The binder, an antibody Fv, covers a mostly helical face of a bacterial ABC transporter domain-containing protein. A helix rich in arginine and lysine runs through this surface and leads, by way of a short loop, into a strand with hydrophobic side chains.

Target sequence: MGLLLEGPAFLADRSGRDNLRLLASIKGLANEDDCLAALRDVGLDPDDRRPYRKYSLGMKQRLGIAGALFERPSLLLLDEPTNALDADGVEMLKRLVRREQRRGATIVLACHAADILRELSHEVYHIAEGRIDGHEELRQP

Starting design: VH: QVQLQQSGAELVKPGASVKLSCKASGYPFTIYSMQWVKQRPGQGLEWIGEIYPIVDDTNYNQKFKGKATLTVDTSSSTAYMQLSSLTSEDSAVYYCANGNAGFNYWGQGTTLTVSS VL: DVVMTQTPLSLPVSLGDQASISCRSSQSIQESNGFSLLHWYLQKPGQSPKLLIYKTSNRASGVPDRFSGSGSGTDFTLKISRVEAEDLGVYFCSQVTEESTTFGGGTKLEIK

Co-folded model of the target and the binder:
């Protein structure tokens, strides 16, 4: 599952690239090339060494989108995905959503997330706080 | 179960326009794109274009730009294709289809006959 | 624009034979992760097409294991290990890029 949620999802003192590398090392689903490609896909410079806390709101949102996509999940949950994006960022998001849907991903946007998640999954992530710090199991369909 | 129900056969004159519909049921409407495909009698399949309801975005085969217009009504889970400036070359069976990797589900087809 | 060429155009078989259908793209359709959005469909007479194989080699739900897909880059193959009467019809490949979906011209699988 790929998640774009409100609130802190990344380590404030690490670059975007280092944050994605850490996530990749935990799950083992993505390699270095996947991390680099995801950063380029969202218009971030993979070699930008600034820590996440120095990112603009738009850059933080772009990294969140990269973090949701880079492991090629079959289910994407996107809460307010256009937030903080300029017009170019919105067009980037549309292209990436179309691409992931063509690849077989199921994509759920904010106001339908809980209902569709219960239909498609036995897990529910706590979305109201915009981070993953708890969950509950649901009966699989 | 996923079902795509297309509108009935159409007989129209050259120069007219027609609007074909494809009603979806059995799934959350936004999780699949809607695809449109043309098949002339005894011939192969020709992709017309697609619409992604989740982001309200369209993409067309260059051959059909200006000929076909794709829309959706999310509240009724219905996709539409309008064909304009009809000629005899537009006489065909038109399918709607959906899926996310490949076209998993197909409508029954709508036969369009353009005749003077 | 990607052109998809299917061969043969007609494939006469006896029931129980192996069948092999080729689909070639004018340029590589392989994506960055090494997979190709190359799909196969069967259209039986008087019916809508039905998905058989998606993403080169994955069988759609309910498709028997006598169907298999393979290939990479520009060259893709659909194989039927033992043809049954229900397998007769026209087979189409398709490719998907960011710009378009393109179908091959079709291969008619028919009894000798």
């Amino acid at each position: 599952m790929g998640l774009l949620l409100e609130g802190p999802a990344f380590l404030a003192d690490r670059s975007g690239r280092d944050n994605l590398r850490l996530l990749a090392s935990i799950k083992g689903l993505a390699n270095e090339d996947d991390c680099l490609a995801a950063l380029r896909d969202v218009g971030l410079d993979p070699d930008d060494r600034r820590p996440y806390r120095k990112y603009s709101l738009g850059m933080k949102q772009r990294l969140g989108i990269a973090g949701a996509l880079f492991e090629r999940p079959s289910l994407l949950l996107l809460d307010e995905p256009t937030n903080a994006l300029d017009a170019d960022g919105v067009e980037m998001l549309k292209r990436l959503v179309r691409r992931e849907q063509r690849r077989g991903a199921t994509i759920v946007l904010a106001c339908h997330a809980a209902d569709i998640l219960r239909e498609l999954s036995h897990e529910v992530y706590h979305i109201a706080e915009g981070r993953i710090d708890g969950h509950e199991e649901l009966r699989q369909p | 179960q996923v079902q795509l129900q297309q509108s009935g056969a159409e007989l129209v004159k050259p120069g007219a326009s027609v609007k074909l519909s494809c009603k979806a049921s059995g799934y959350p409407f936004t999780i699949y794109s809607m695809q449109w495909v043309k098949q002339r009698p005894g011939q192969g399949l020709e992709w017309i274009g697609e619409i992604y309801p989740i982001v309200d975005d369209t993409n067309y085969n260059q051959k059909f730009k200006g000929k076909a217009t794709l829309t959706v009504d999310t509240s009724s889970s219905t996709a539409y294709m309008q064909l304009s400036s009809l000629t005899s070359e537009d006489s065909a069976v038109y399918y709607c289809a959906n899926g996310n990797a490949g076209f998993n589900y197909w409508g029954q087809g709508t036969t369009l006959t353009v005749s003077s | 624009d990607v052109v998809m060429t299917q061969t043969p155009l007609s494939l006469p078989v006896s029931l129980g034979d192996q069948a092999s259908i080729s689909c070639r793209s004018s340029q590589s359709i392989q994506e960055s992760n090494g997979f190709s959005l190359l799909h196969w469909y069967l259209q039986k007479p008087g019916q809508s097409p039905k998905l058989l194989i998606y993403k080169t080699s994955n069988r759609a739900s309910g498709v028997p294991d006598r169907f298999s897909g393979s290939g990479s880059g520009t060259d893709f193959t659909l194989k039927i290990s033992r043809v049954e009467a229900e397998d007769l019809g026209v087979y189409f490949c398709s490719q998907v890029t960011e710009e378009s979906t393109t179908f091959g011209g079709g291969t008619k699988l028919e009894i000798k």

Binder residues carry the prefix H: for the heavy chain or L: for the light chain, and target residues have no prefix. Numbering is sequential along each chain and follows no antibody scheme. All structures and effects on binding here come from computation, not experiment.

## Step 1: H:T30V

H:T30, in CDR-H1, makes a backbone hydrogen bond with Q101. The change swaps its hydroxyl for a methyl group.

The calculation favors the change, and the variant becomes the running best. H:V30 only grazes Q101 and gains no new partner, so the contacts do not explain the improvement.

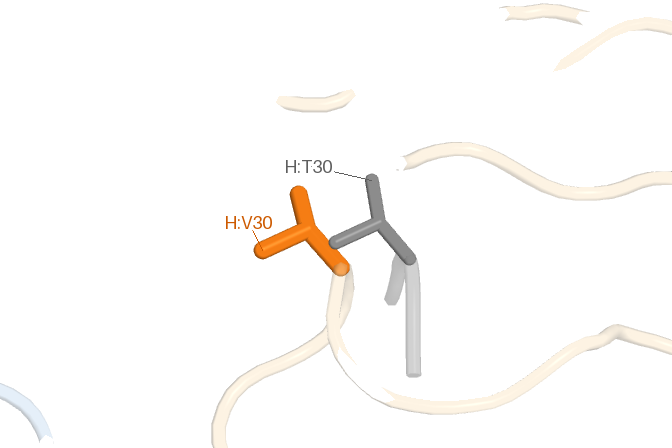
Close-up of H:T30V, with the old side chain gray and the new one orange; target residues, blue in close-ups, are too distant to appear here. In every panel, a dashed line is a polar contact in that particular model; the discussion ignores those that don't recur across predictions.

## Step 2: H:Y52E and L:E99F

H:Y52, in CDR-H2, lies against R98 and Q101 and hydrogen-bonds to R102. L:E99, in CDR-L3, just reaches R102.

The predicted effect is strongly negative, and neither change is kept. The variant cannot be placed reliably on the target. Glutamate might seem a good match for the arginines, but it probably cannot replace the broad packing surface of a ring. The step does not separate the two changes.

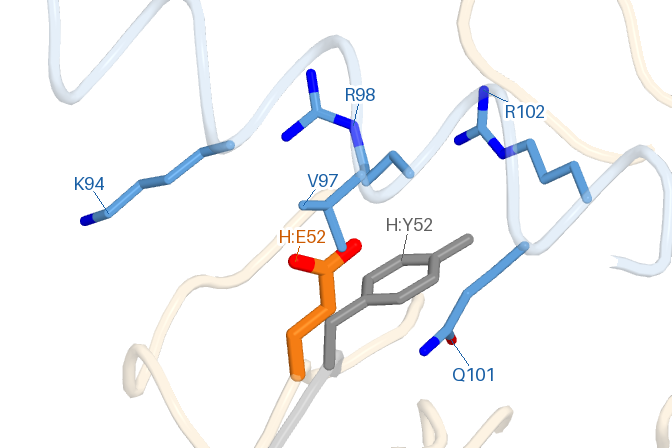
H:Y52E, laid onto the earlier design's pose, with target residues K94, V97, R98, Q101 and R102.

## Step 3: H:E50K and L:E31D

H:E50, in CDR-H2, forms a salt bridge with R102, and L:E31, in CDR-L1, forms one with R103. One change reverses a charge and the other shortens an acid.

The modelled interaction gets much weaker, so the running best stands. No dependable pose emerges. A lysine facing R102 would probably be repelled, and aspartate may fall short of R103; either could contribute.

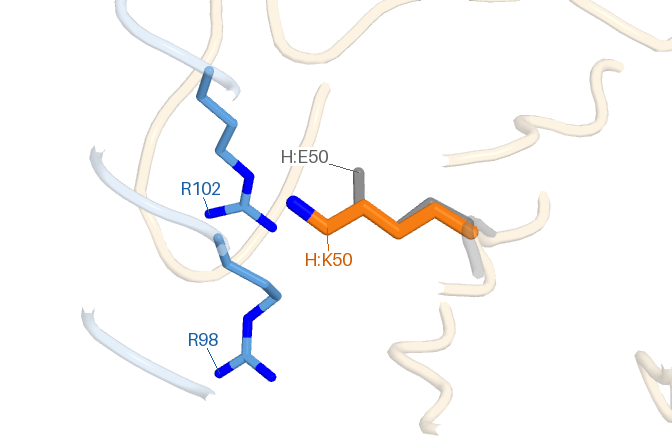
H:E50K, laid onto the earlier design's pose, beside target residues R98 and R102.

## Step 4: H:D57Q

H:D57, in CDR-H2, rests against K94 and makes a salt bridge with R98. Glutamine is longer and uncharged.

The change is disfavored by the calculation and is dropped. H:Q57 still meets K94, but the salt bridge to R98 becomes a hydrogen bond. Elsewhere, H:P28 loses contact with I116. This basic stretch of helix seems to prefer a negatively charged partner.

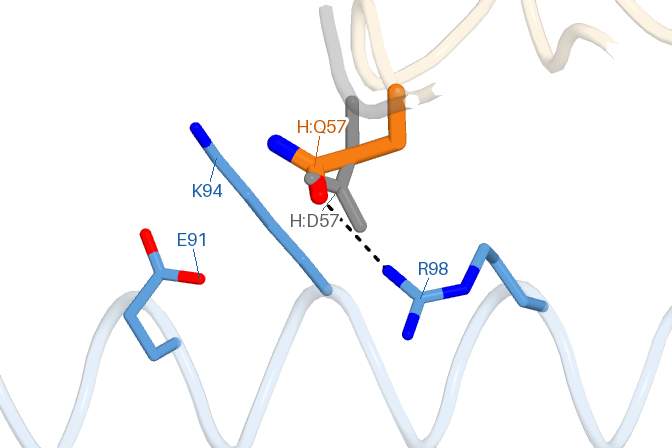
H:D57Q with target residues E91, K94 and R98.

## Step 5: L:N33Y and L:F35Y

Both positions lie in CDR-L1. L:N33 only brushes R72, and L:F35 has no consistent contact with the target.

The modelled interaction gets stronger, and both tyrosines enter the running best. L:Y33 lies against D34, A37 and R72 and hydrogen-bonds to D41, while L:Y35 meets R103. The pose shifts: H:I54 gains V97, and H:N100 gains a hydrogen bond to the G104 backbone. In exchange, H:P28 leaves I116 and E119, and H:E50 loses its salt bridge with R102. The wider light-chain footprint probably outweighs these losses, though neither tyrosine can be credited alone.

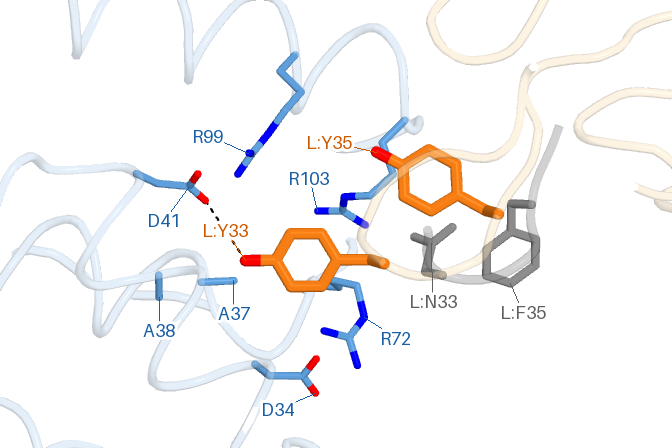
L:N33Y and L:F35Y with target residues including D34, A37, D41, R72 and R103.

## Step 6: H:V55G and L:T97I

H:V55, in CDR-H2, sits against K94 and V97. L:T97, in CDR-L3, has a marginal contact with R102.

The calculation strongly disfavors the pair, leaving the running best as it is. Neither new residue holds a contact with the target. In a shifted pose, H:Y52 and L:E99 gain contacts with R102, and L:Y33 with R99, but packing is lost between H:I31 and T106, H:Y52 and Q101, and H:I54 and V97. Glycine removes a hydrophobic side chain and may loosen CDR-H2, although the isoleucine could share the blame.

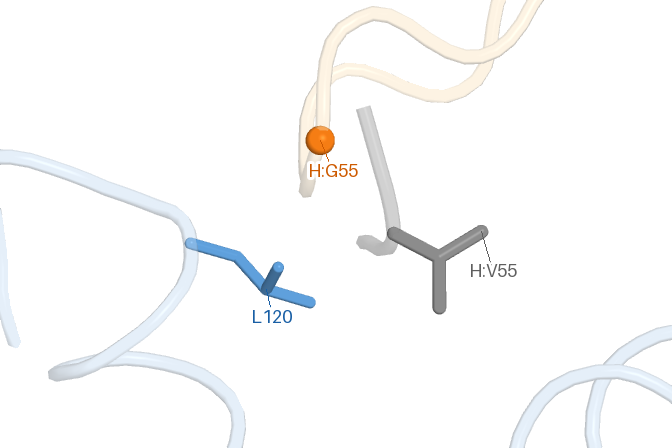
H:V55G, with the old binder laid onto the new pose and target residue L120 drawn.

## Step 7: H:I54F and L:E98Y

H:I54, in CDR-H2, fits against V97 on the helix and I107 and L109 on the strand. L:E98, in CDR-L3, lies against R95.

The predicted effect is large and negative, and both changes are discarded. The model settles on no reliable arrangement. Phenylalanine may be too bulky for the patch between helix and strand, and tyrosine removes an acid from beside an arginine. Their separate costs are unknown.

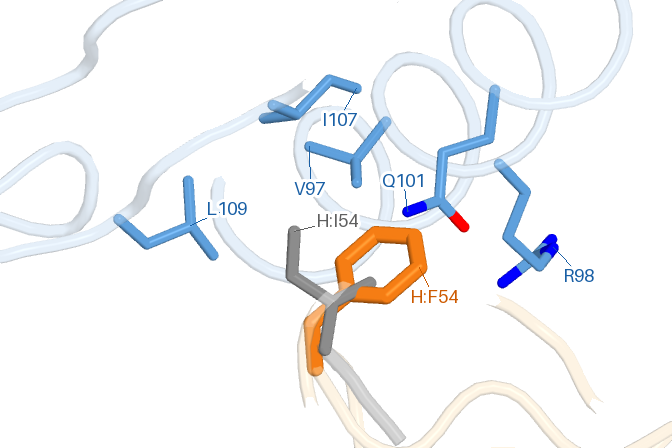
H:I54F, laid onto the earlier design's pose, with target residues V97, R98, Q101, I107 and L109.

## Step 8: L:Y35A

L:Y35 rests against R103. Alanine cuts the side chain back to a methyl group.

The modelled interaction gets far weaker, and the tyrosine stays. L:A35 makes no lasting contact, and the pose moves. H:I31 gains I116, and H:E50 and H:Y52 bond to R102, but H:I54 loses V97, H:N100 loses its bond to G104, and L:Y33 loses D34. Those losses undo gains from step 5, suggesting that the ring both covers R103 and helps set the pose. Alanine does not test whether the hydroxyl itself matters.

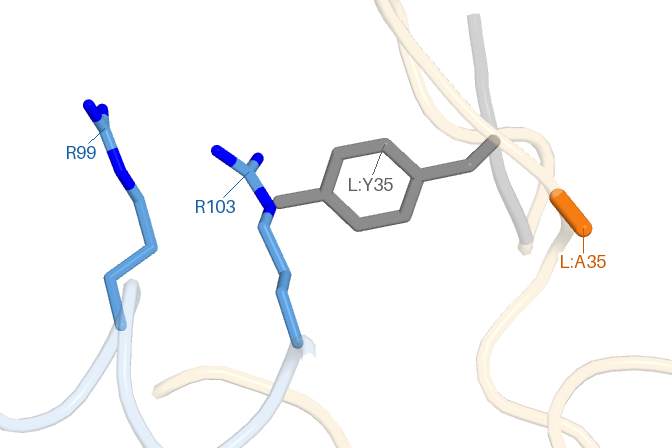
L:Y35A with target residues R99 and R103.

## Step 9: L:L37Y

L:L37, in CDR-L1, is in contact with R102. The change puts a longer, rigid side chain in its place.

This is heavily disfavored by the calculation, so leucine is retained. There is no trustworthy pose from which to read new contacts. The space beside R102 may simply be too tight for tyrosine.

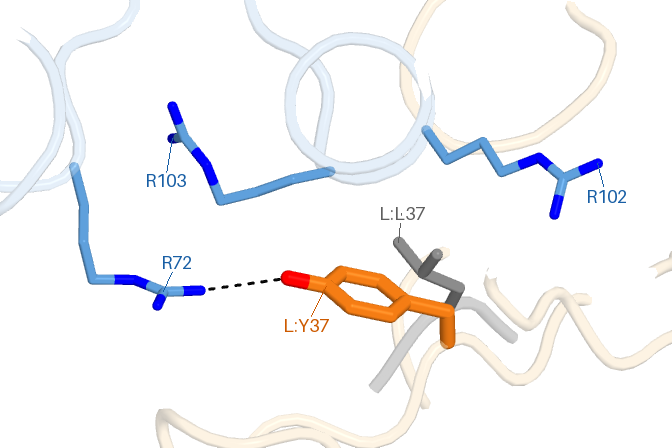
L:L37Y with target residues R72, R102 and R103.

## Step 10: H:Y27F

H:Y27, in CDR-H1, has no stable contact with the target. The change removes its hydroxyl.

The predicted effect is about neutral, and the running best keeps tyrosine. H:F27 does not engage the target either, which probably explains the indifference.

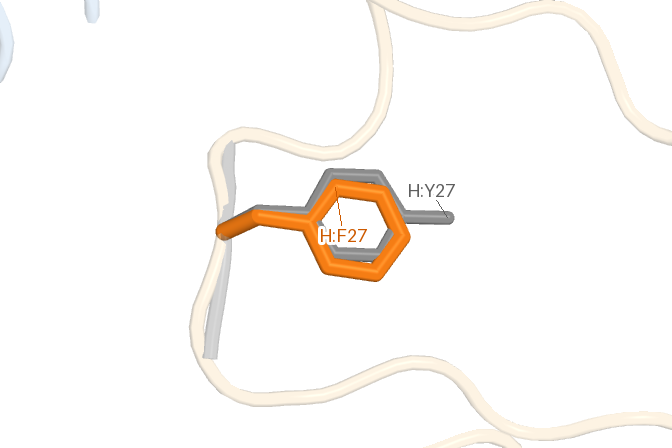
H:Y27F, with the old binder laid onto the new pose and no target residue near enough to draw.

## Step 11: H:P28H and H:Y52D

H:P28, in CDR-H1, now touches L120, while H:Y52 lies across R98 and Q101.

Together the changes make the modelled interaction much weaker, and neither is carried forward. The variant's placement is uncertain. Losing proline could alter the shape of CDR-H1, and aspartate strips a ring from the helix contact, but this step alone cannot tell these effects apart.

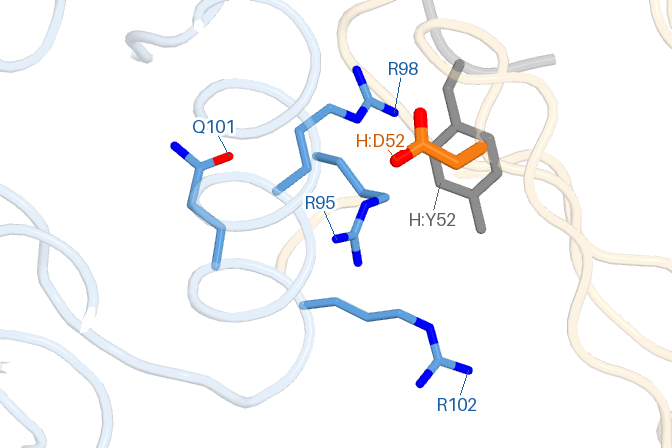
H:Y52D with target residues R95, R98, Q101 and R102.

## Step 12: H:Y52D

Aspartate again replaces the ring that covers R98 and Q101, this time with H:P28 left intact.

The predicted effect is again strongly negative, and the running best is unchanged. No convincing pose is found. H:Y52D is thus enough by itself to cause a large loss. In line with step 2, the position appears to need aromatic packing more than a charge complementary to the arginines.

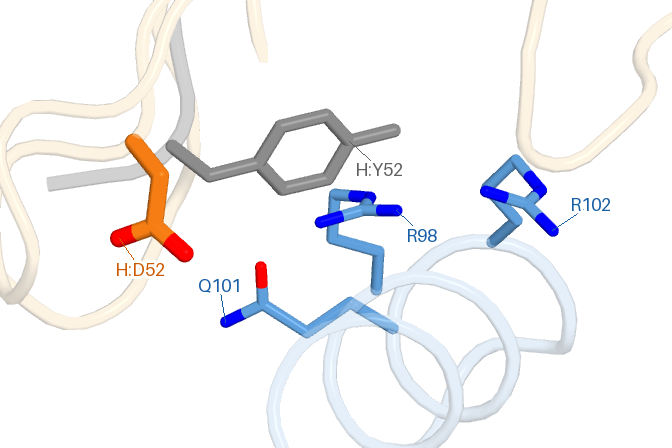
H:Y52D, laid onto the earlier design's pose, with target residues R98, Q101 and R102.

## Step 13: H:Y52F and H:D57E

H:Y52, against R98 and Q101, loses its hydroxyl. H:D57, which touches R98 and forms a salt bridge with it, grows by a methylene group.

The pair is favored by the calculation and joins the running best. H:F52 covers R98, Q101 and R102. H:E57 forms salt bridges with both K94 and R98, although it also approaches the like-charged E91. As the pose shifts, H:E50 recovers its salt bridge with R102, H:V55 meets R98, and L:Y33 reaches F70. A retained ring and an acid with longer reach plausibly account for the gain, but their shares are not separated.

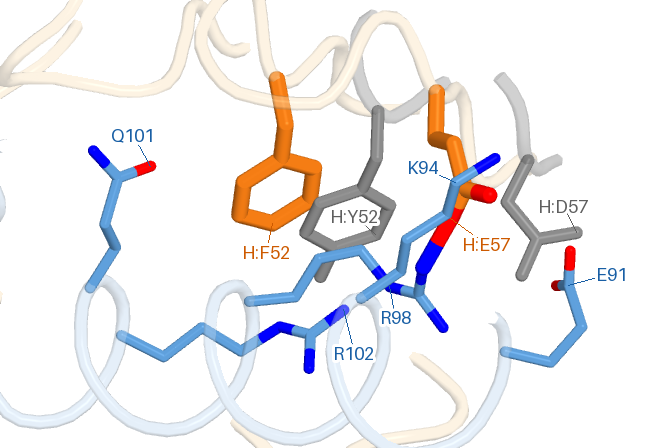
H:Y52F and H:D57E with target residues E91, K94, R98, Q101 and R102.

## Step 14: H:V30T and H:N104S

H:V30, which now makes a backbone hydrogen bond with Q101, returns to threonine. H:N104, in CDR-H3, has no persistent contact with the target.

The modelled interaction stays about the same, and the changes are not adopted. H:T30 keeps the backbone bond, H:S104 finds no steady partner, and L:E98 gains a salt bridge with R95. Either residue at H:30 can make the backbone bond, so the advantage of valine in step 1 may depend on context.

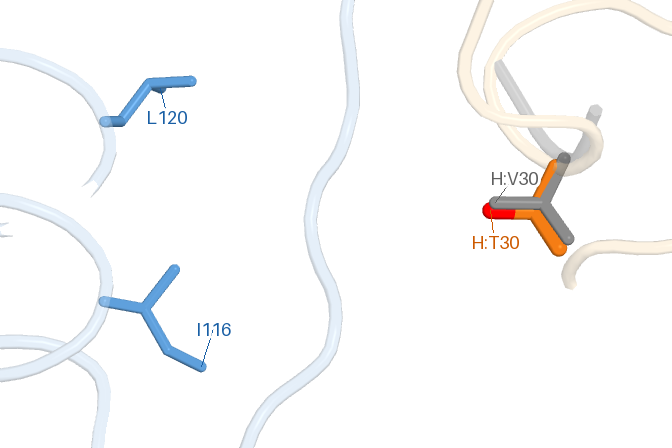
H:V30T with target residues I116 and L120.

## The resulting design

The best design overall is the one from step 13, carrying H:T30V, H:Y52F, H:D57E, L:N33Y and L:F35Y. The calculation favors it far above the start and models its interface with confidence.

Final design: VH: QVQLQQSGAELVKPGASVKLSCKASGYPFVIYSMQWVKQRPGQGLEWIGEIFPIVDETNYNQKFKGKATLTVDTSSSTAYMQLSSLTSEDSAVYYCANGNAGFNYWGQGTTLTVSS VL: DVVMTQTPLSLPVSLGDQASISCRSSQSIQESYGYSLLHWYLQKPGQSPKLLIYKTSNRASGVPDRFSGSGSGTDFTLKISRVEAEDLGVYFCSQVTEESTTFGGGTKLEIK

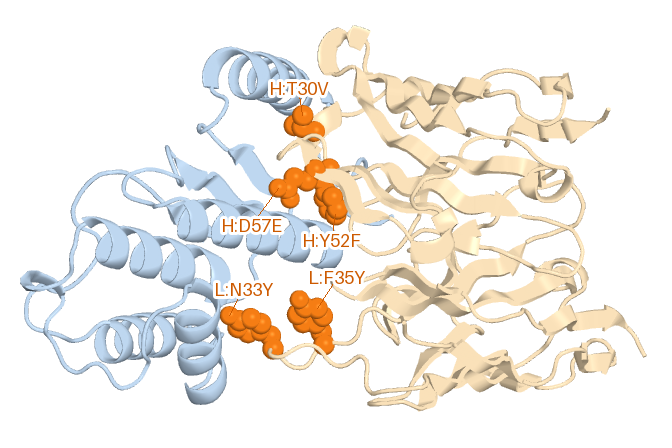
The whole final complex, with the target pale blue, the binder pale orange and side chains that differ from the start as orange spheres.

## What this target wants

The predictions favor a CDR-H2 that combines packing with negative charge. An aromatic ring at H:52 lies across R98, Q101 and R102. Branched aliphatic residues at H:54 and H:55 cover V97, with H:54 extending to I107 and L109. Acids at H:50 and H:57 pair with R102 and with K94 and R98, respectively. Nearby, CDR-H1 holds Q101 through backbone hydrogen bonds.

On the light chain, they favor tyrosines at L:33 and L:35, the first reaching the helix from D34 to D41 and the second covering R72 and R103. Leucine is preferred to tyrosine at L:37.

The clearest things to avoid, each disfavored alone, are aspartate at H:52, neutral glutamine at H:57, alanine at L:35 and tyrosine at L:37. Lysine at H:50, phenylalanine at H:54 and glycine at H:55 also look risky, though each is seen only alongside another change. Even on this basic surface, the predictions favor keeping acids where they form salt bridges and keeping rings where the target offers a surface to pack against.